# Reshaping a minibinder against a TusA family sulfurtransferase

The surface covered by this binder consisted of one helix of the target, the strands beside it and their connecting loops. It offered hydrophobic side chains bordered by polar and charged ones. The target was a TusA family sulfurtransferase from a Chlorobiaceae bacterium, and the binder was a 79-residue miniprotein. All structures and binding effects here were computed, and none was measured.

Target sequence: MKKQLQYTVNRIDLRGVTCPVNAVRVKQAVVALGDDELVEVILDAGESLIQAVRSINDAGFRIISSEQLDNAVAIIVGKARKIEGVG

Starting binder: SEALERLRDLVVNFRILARAASIEGLKYARSDREEVEELMRDARRLGFSREEIVRAFERVLEEDFPEEVKRFFRSILHQ

Predicted structure:
């Protein structure tokens, strides 16, 4: 199985940015990524986070991990990744 | 393997919902319920049994979350 190297290339703080602008900005940042690149996005918790997560998943992107930052959530997002050589 | 990686993605999504509820309280309980149910449907489409899905999501709730949040999400998993 060939391992893919992924790394975070940017950090975008979207606290204070409401729906739907926050979801649009996350999608734009992820579209700009190379296949092995990730972006860290900080979002306010609540309905806007739930909707942003749904929008990211609907776009076919992957949320790799998350971490709580006080009253916000930081998510790591990347493009869908092909799994080559996996048997 | 691919199904397992996809299930791990769904588990990450579930953790985000639990974390958000820990921060905001259960203000968005209806939206949380709907999203968890969709995650479970997605996992079933991958071929996992309900028991496997509940076990995977329950493991998230072993992390440090408020008791009221744990009870709420468990109620959805075991409805």
């Amino acid at each position: 199985m060939k391992k893919q190297l992924q790394y975070t290339v940017n950090r975008i703080d979207l606290r204070g940015v409401t729906c739907p602008v926050n979801a649009v900005r996350v999608k734009q940042a992820v579209v700009a990524l190379g296949d092995d690149e990730l972006v860290e996005v900080i979002l306010d918790a609540g309905e806007s986070l739930i909707q942003a997560v749904r929008s990211i998943n609907d776009a076919g992107f992957r949320i790799i991990s998350s971490e709580q930052l006080d009253n916000a959530v930081a998510i790591i997002v990347g493009k869908a990744r092909k799994i080559e050589g996996v048997g | 393997s691919e199904a397992l990686e996809r299930l791990r993605d769904l588990v990450v999504n579930f953790r985000i919902l639990a974390r958000a509820a820990s921060i905001e309280g259960l203000k968005y309980a209806r939206s949380d319920r709907e999203e968890v149910e969709e995650l479970m449907r997605d996992a079933r489409r991958l071929g996992f049994s309900r028991e496997e899905i509940v076990r995977a999501f329950e493991r998230v709730l072993e992390e440090d979350f408020p008791e009221e949040v744990k009870r709420f999400f468990r109620s959805i998993l075991h409805q």

The binder's first helix laid Val12, Ile16, Leu17 and Ile23 against the target, while its second helix faced the target's Glu47, Ile50 and Arg54. Each step made one or more swaps in the baseline, meaning the best design so far, and was compared with it.

## 1. Leu17 to Ser, Ala20 to Asp and Ile23 to Val

These swaps were predicted to destabilize the complex severely, and the binder could no longer be placed reliably. Leu17 had rested on the target's Ile50, Ile23 on its Ala45, Gln68 and Asn71, and Ala20 had grazed its Ala45, Gly46 and Leu49. Shrinking hydrophobic side chains while adding a charge between them probably undermined the fit, though no single swap could be blamed.

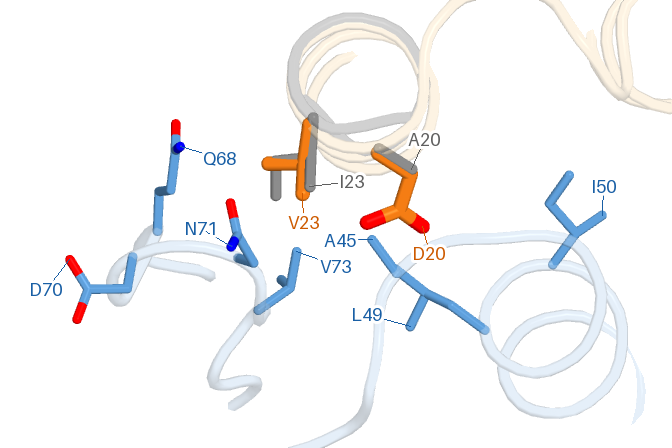
Ile23 to Val and Ala20 to Asp are overlaid on the earlier pose near target Ala45, Leu49 and Gln68, with old side chains gray, new ones orange and target residues blue. Dashes in these pictures mark polar contacts in a single prediction; a bond that most other predictions lack is treated as absent in the text.

## 2. Tyr28 to His

Predicted binding was essentially unchanged. From a binder loop, Tyr28 had touched the target's Gly46 and Glu47, whereas the smaller histidine ring kept only Gly46. Elsewhere, the binder's Glu2, Leu17 and Arg19 lost contacts. The full reach of tyrosine appeared dispensable, but without a gain the starting design remained the baseline.

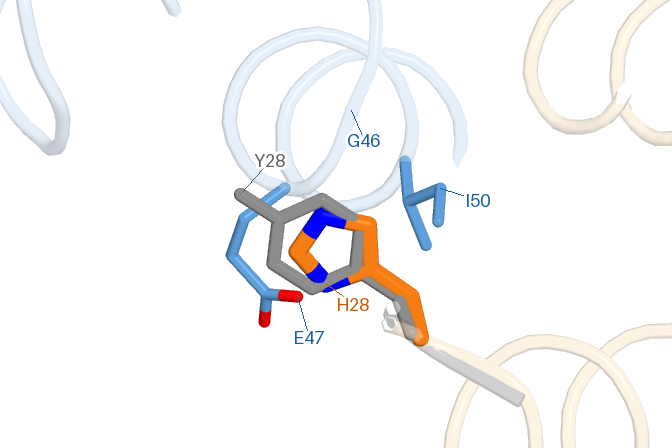
Tyr28 to His is shown beside target Gly46, Glu47 and Ile50.

## 3. Ile16 to Val, Leu17 to Ile and Glu35 to Asp

Predicted affinity decreased sharply, leaving no dependable model of the complex. Ile16 had nestled among the target's Leu49, Ile63, Ser66 and Ile75, Leu17 had covered its Ile50, and Glu35 had formed a salt bridge with its Arg54. Each swap preserved chemical character but shortened or reshaped a side chain, so together they may have left gaps.

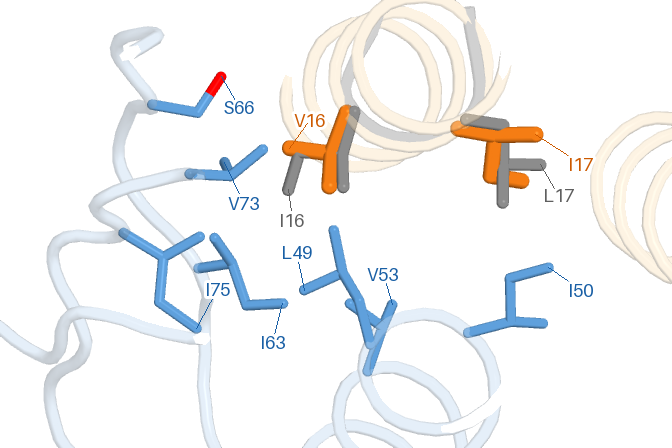
Ile16 to Val and Leu17 to Ile are overlaid on the earlier pose near target Leu49, Ile50, Ile63 and Ile75.

## 4. Ile16 to Tyr, Arg19 to Thr and Glu24 to Ile

This variant was predicted to bind far worse, and its position on the target was uncertain. Tyrosine may have been too bulky for the hydrophobic patch that held Ile16. However, the swaps also replaced Arg19, which had leaned on the target's Gln68, and Glu24, which had met its Ala45 and Gly46, so the cause remained open.

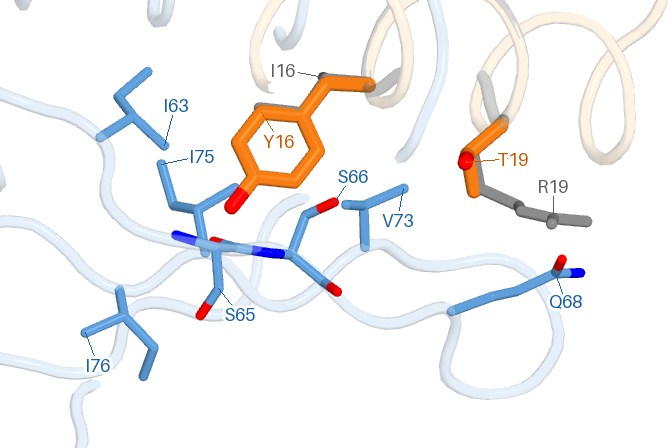
Ile16 to Tyr and Arg19 to Thr are overlaid on the earlier pose near target Ile63, Ser66, Gln68 and Ile75.

## 5. Glu5 to Gln, Tyr28 to Phe and Glu35 to Asn

The combination was predicted to be highly damaging, with no trustworthy bound arrangement. Glu5 had touched the target's Ile83, and Tyr28 its Gly46 and Glu47. Asparagine at position 35 offered neither a charge to pair with the target's Arg54 nor much surface to lay against it. That may have mattered, but it was not tested separately.

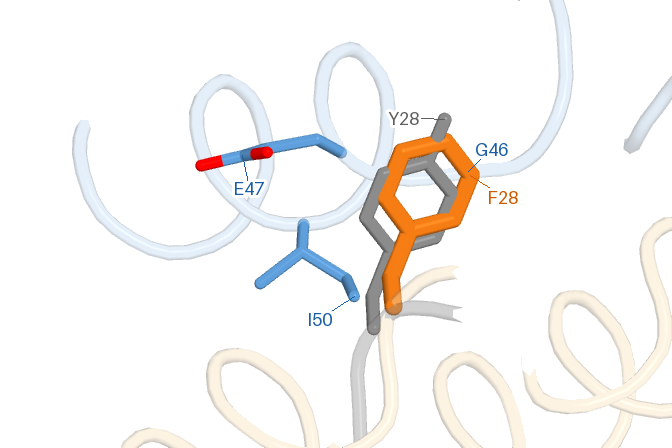
Tyr28 to Phe is shown near target Gly46, Glu47 and Ile50.

## 6. Glu37 to Arg

This swap was predicted to stabilize the complex, and the variant became the baseline. Neither side chain at this second-helix position made lasting contact with the target. Elsewhere, the binder's Asp9 settled against its salt-bridge partner, the target's Arg62. Reversing the charge may have acted indirectly through the binder's own structure, but the contacts did not establish why it helped.

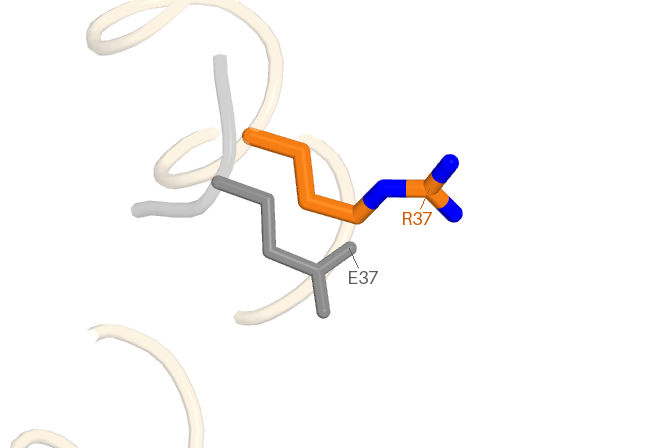
Glu37 to Arg is shown with no target residue close enough to be drawn.

## 7. Glu38 to Leu

Predicted binding was greatly reduced. Glu38 had lain against the target's Arg54, which leucine only brushed. The binder's Asp42 also lost a salt bridge to that arginine, while Asp9 and Asn13 lost close contact with the target's Arg62 and Val53, respectively. An acidic side chain apparently suited this positively charged spot better than a hydrocarbon, and the swap was dropped.

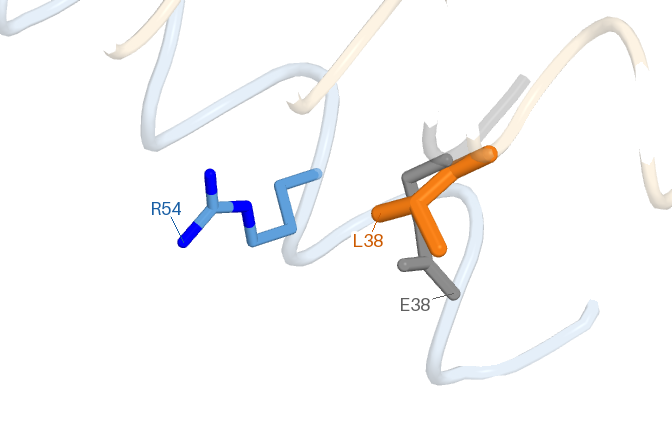
Glu38 to Leu is shown beside target Arg54.

## 8. Ala20 to Glu

The resulting binder was predicted to bind much worse. Ala20 had touched the target's Ala45, and glutamate reached further, to Gly46, Leu49 and Ile50, with a hydrogen bond to the Gly46 backbone. Meanwhile, the binder's Asp9, Asn13 and Glu38 lost contacts. Pressing a larger, charged group into a tight, mostly nonpolar space probably cost more than the added contacts returned.

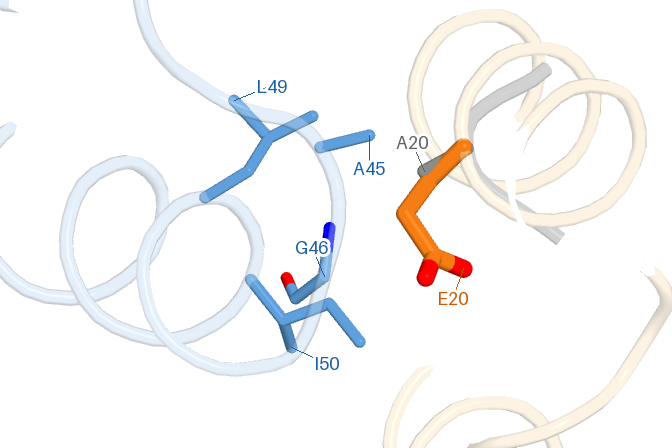
Ala20 to Glu is shown among target Ala45, Gly46, Leu49 and Ile50.

## 9. Arg6 to Lys

Predicted affinity decreased, although the positive charge was preserved. Arg6 had only skimmed the target's Asn57 and Arg62, and lysine skimmed its Arg81 instead. The binder's Glu5 and Asp9 also engaged Arg81, while close contact loosened between Asp9 and the target's Arg62 and between Arg19 and the target's Gln68. This rearrangement may have been unfavorable, but the faint contacts at position 6 explained little. Arg6 stayed.

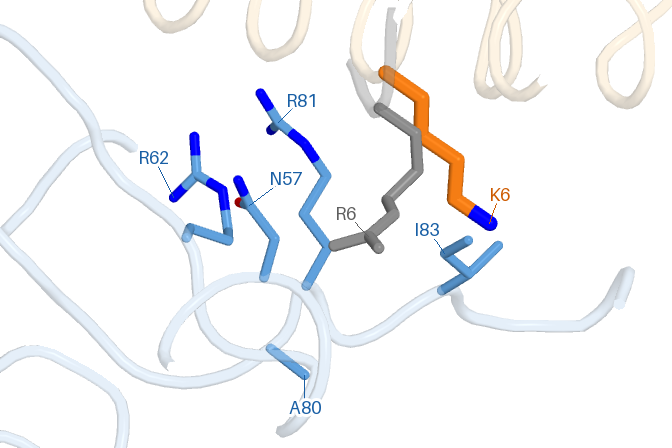
Arg6 to Lys is shown near target Asn57, Arg62 and Arg81.

## 10. Ser31 to Tyr

The swap was predicted to destabilize the complex strongly. Ser31, on the second helix, had hydrogen-bonded to the target's Glu47 and touched its Ile50. Tyrosine lay against the target's Arg54 instead, the binder's Leu17 lost Ile50, and its Arg6 ended up near the like-charged target Arg81. Such widespread changes suggested that the large ring had nudged the binder out of place.

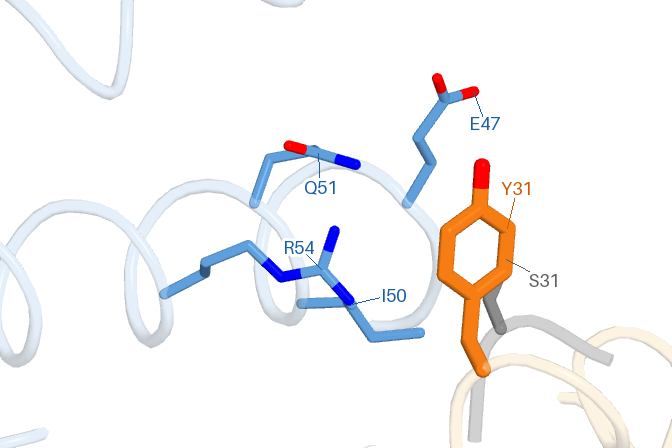
Ser31 to Tyr is shown near target Glu47, Ile50, Gln51 and Arg54.

## 11. Ile23 to Thr

On its own, this swap was predicted to be very damaging, and no reliable docking geometry emerged. Ile23 had fitted against the target's Ala45, Gln68 and Asn71. Threonine retains the branched shape but is smaller and more polar, so this end of the first helix probably needed isoleucine's hydrophobic bulk. The valine in step 1 was consistent with that reading.

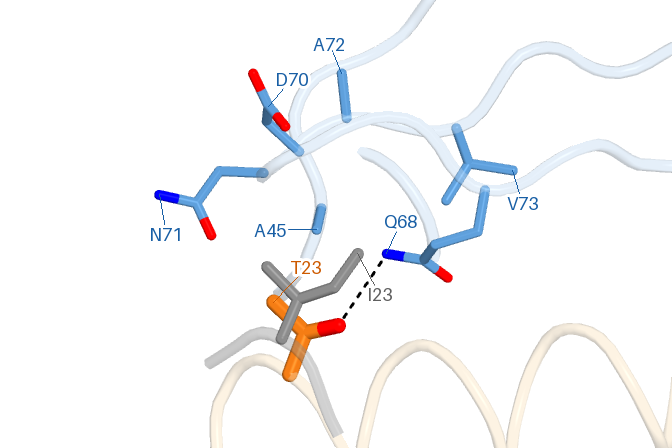
Ile23 to Thr is shown near target Ala45, Gln68, Asn71 and Ala72.

## 12. Ile16 to Glu

Predicted binding was drastically reduced, and the binder's placement became uncertain. Ile16 had occupied the patch formed by the target's Leu49, Ile63, Ser66 and Ile75. A carboxylate buried there would shed water without finding a positive partner. Together with the valine and tyrosine variants, this suggested a need for a closely fitting hydrophobic side chain.

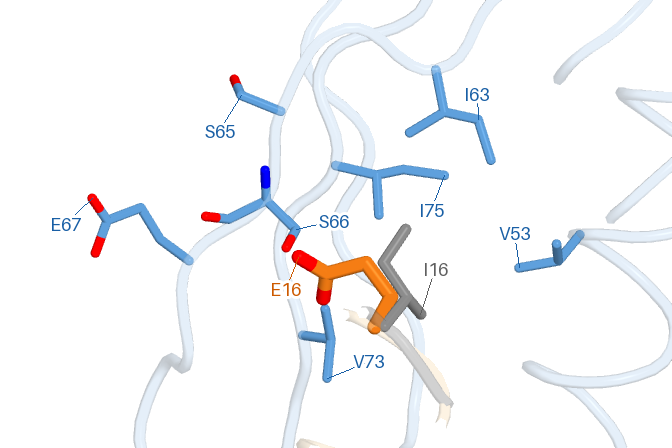
Ile16 to Glu is overlaid on the earlier pose near target Val53, Ile63, Ser66 and Ile75.

## 13. Leu10 to Ile, Glu24 to Leu and Leu39 to His

Together these were predicted to bind far worse, without a credible bound position. Glu24 had touched the target's Ala45, while Leu10 had been just within reach of its Asn57, and Leu39 of its Arg54 and Asn57. The leucines may have supported the binder's own fold, but these modest contacts did not explain so large a loss.

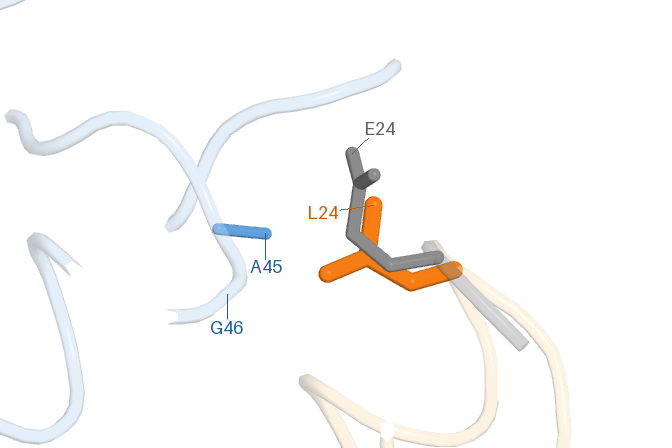
Glu24 to Leu is shown beside target Ala45 and Gly46.

## 14. Arg19 to Gln, Tyr28 to His and Glu35 to Phe

This set was predicted to be advantageous, and it joined Arg37 in the baseline. Phe35 gave up glutamate's salt bridge but still lay against the target's Ile50 and Arg54 and now reached Val53, plausibly covering more hydrophobic surface. Gln19 kept contact with the target's Gln68 and added a hydrogen bond to its Ser66. His28 again touched only the target's Gly46.

Nearby, the binder's Arg15 formed hydrogen bonds with Ser66, including its backbone, and Ile23 reached the target's Ala72, while Ser31 lost its contacts. Histidine alone had been neutral in step 2, which pointed toward the other swaps, but their contributions could not be separated.

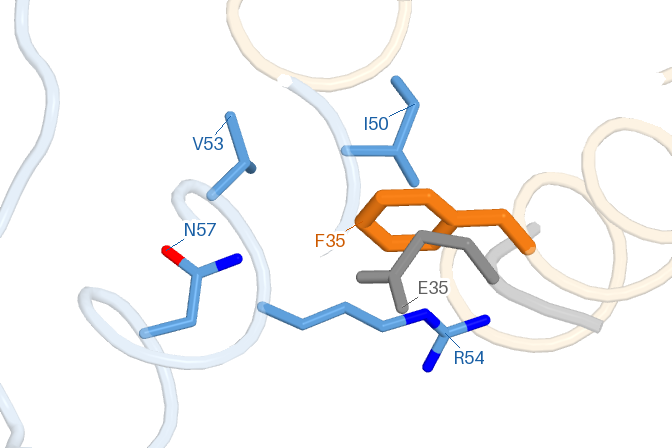
Glu35 to Phe is shown against target Ile50, Val53, Arg54 and Asn57.

## 15. Arg6 to Asp

The charge reversal was predicted to be tolerated, with no clear gain. In this baseline Arg6 had no persistent target contact, whereas aspartate formed a salt bridge with the target's Arg81. An exposed ion pair competes with water and often contributes little, which may have been the case here. The baseline kept arginine.

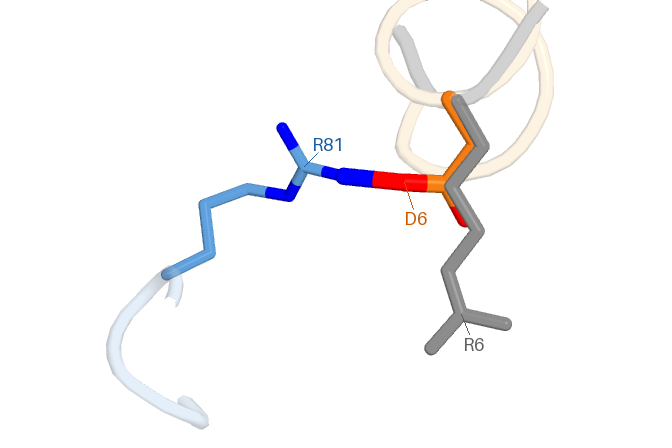
Arg6 to Asp is shown beside target Arg81.

## 16. Glu38 to Asp

Predicted binding was about unchanged, and glutamate was retained. Both side chains formed a salt bridge with the target's Arg54. Set beside the leucine in step 7, this suggested that negative charge mattered more than length at this position.

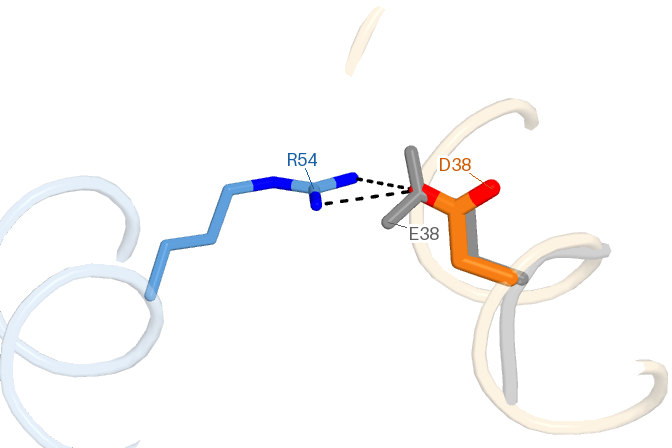
Glu38 to Asp is shown beside target Arg54.

## What this target wants from a binder

The best design came from step 14 and carried Arg19 to Gln, Tyr28 to His, Glu35 to Phe and Glu37 to Arg. It was predicted to bind far better than the start, with a confidently modelled interface.

Final binder: SEALERLRDLVVNFRILAQAASIEGLKHARSDREFVRELMRDARRLGFSREEIVRAFERVLEEDFPEEVKRFFRSILHQ

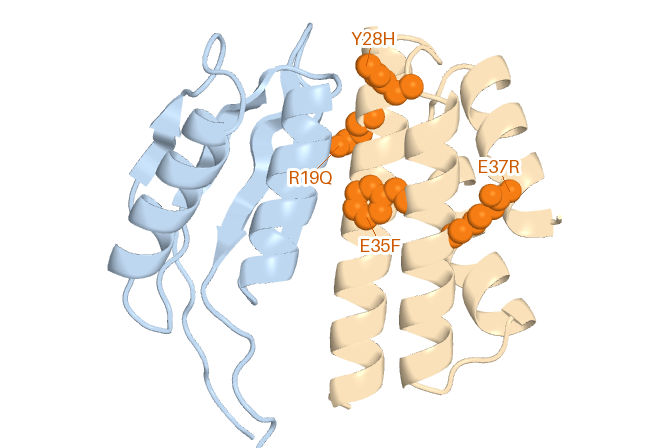
The whole final complex is shown with the target pale blue, the binder pale orange and side chains that differ from the start as orange spheres.

The predictions favored hydrophobic side chains along the first helix, above all Ile16 against the target's Leu49, Val53, Ile63 and Ile75, and Ile23 beside its Ala45 and Gln68. Val12 and Leu17 extended this face, and Phe35 covered the target's Ile50 and Val53, although its benefit was seen only in combination.

Around that core, the preferred design paired Asp9 with the target's Arg62 and an acid at position 38 with its Arg54. Asn13 hydrogen-bonded to the target's Asn57, and Arg15 and Gln19 to its Ser66. Arginine was favored at position 37 despite making no steady contact.

The predictions argued against an acid at binder position 16 or 20, a smaller polar residue at 23, a bulky ring at 31, leucine at 38 and lysine at 6. They favored a snug hydrophobic fit with complementary polar edges, and extra contacts alone did not ensure better predicted binding.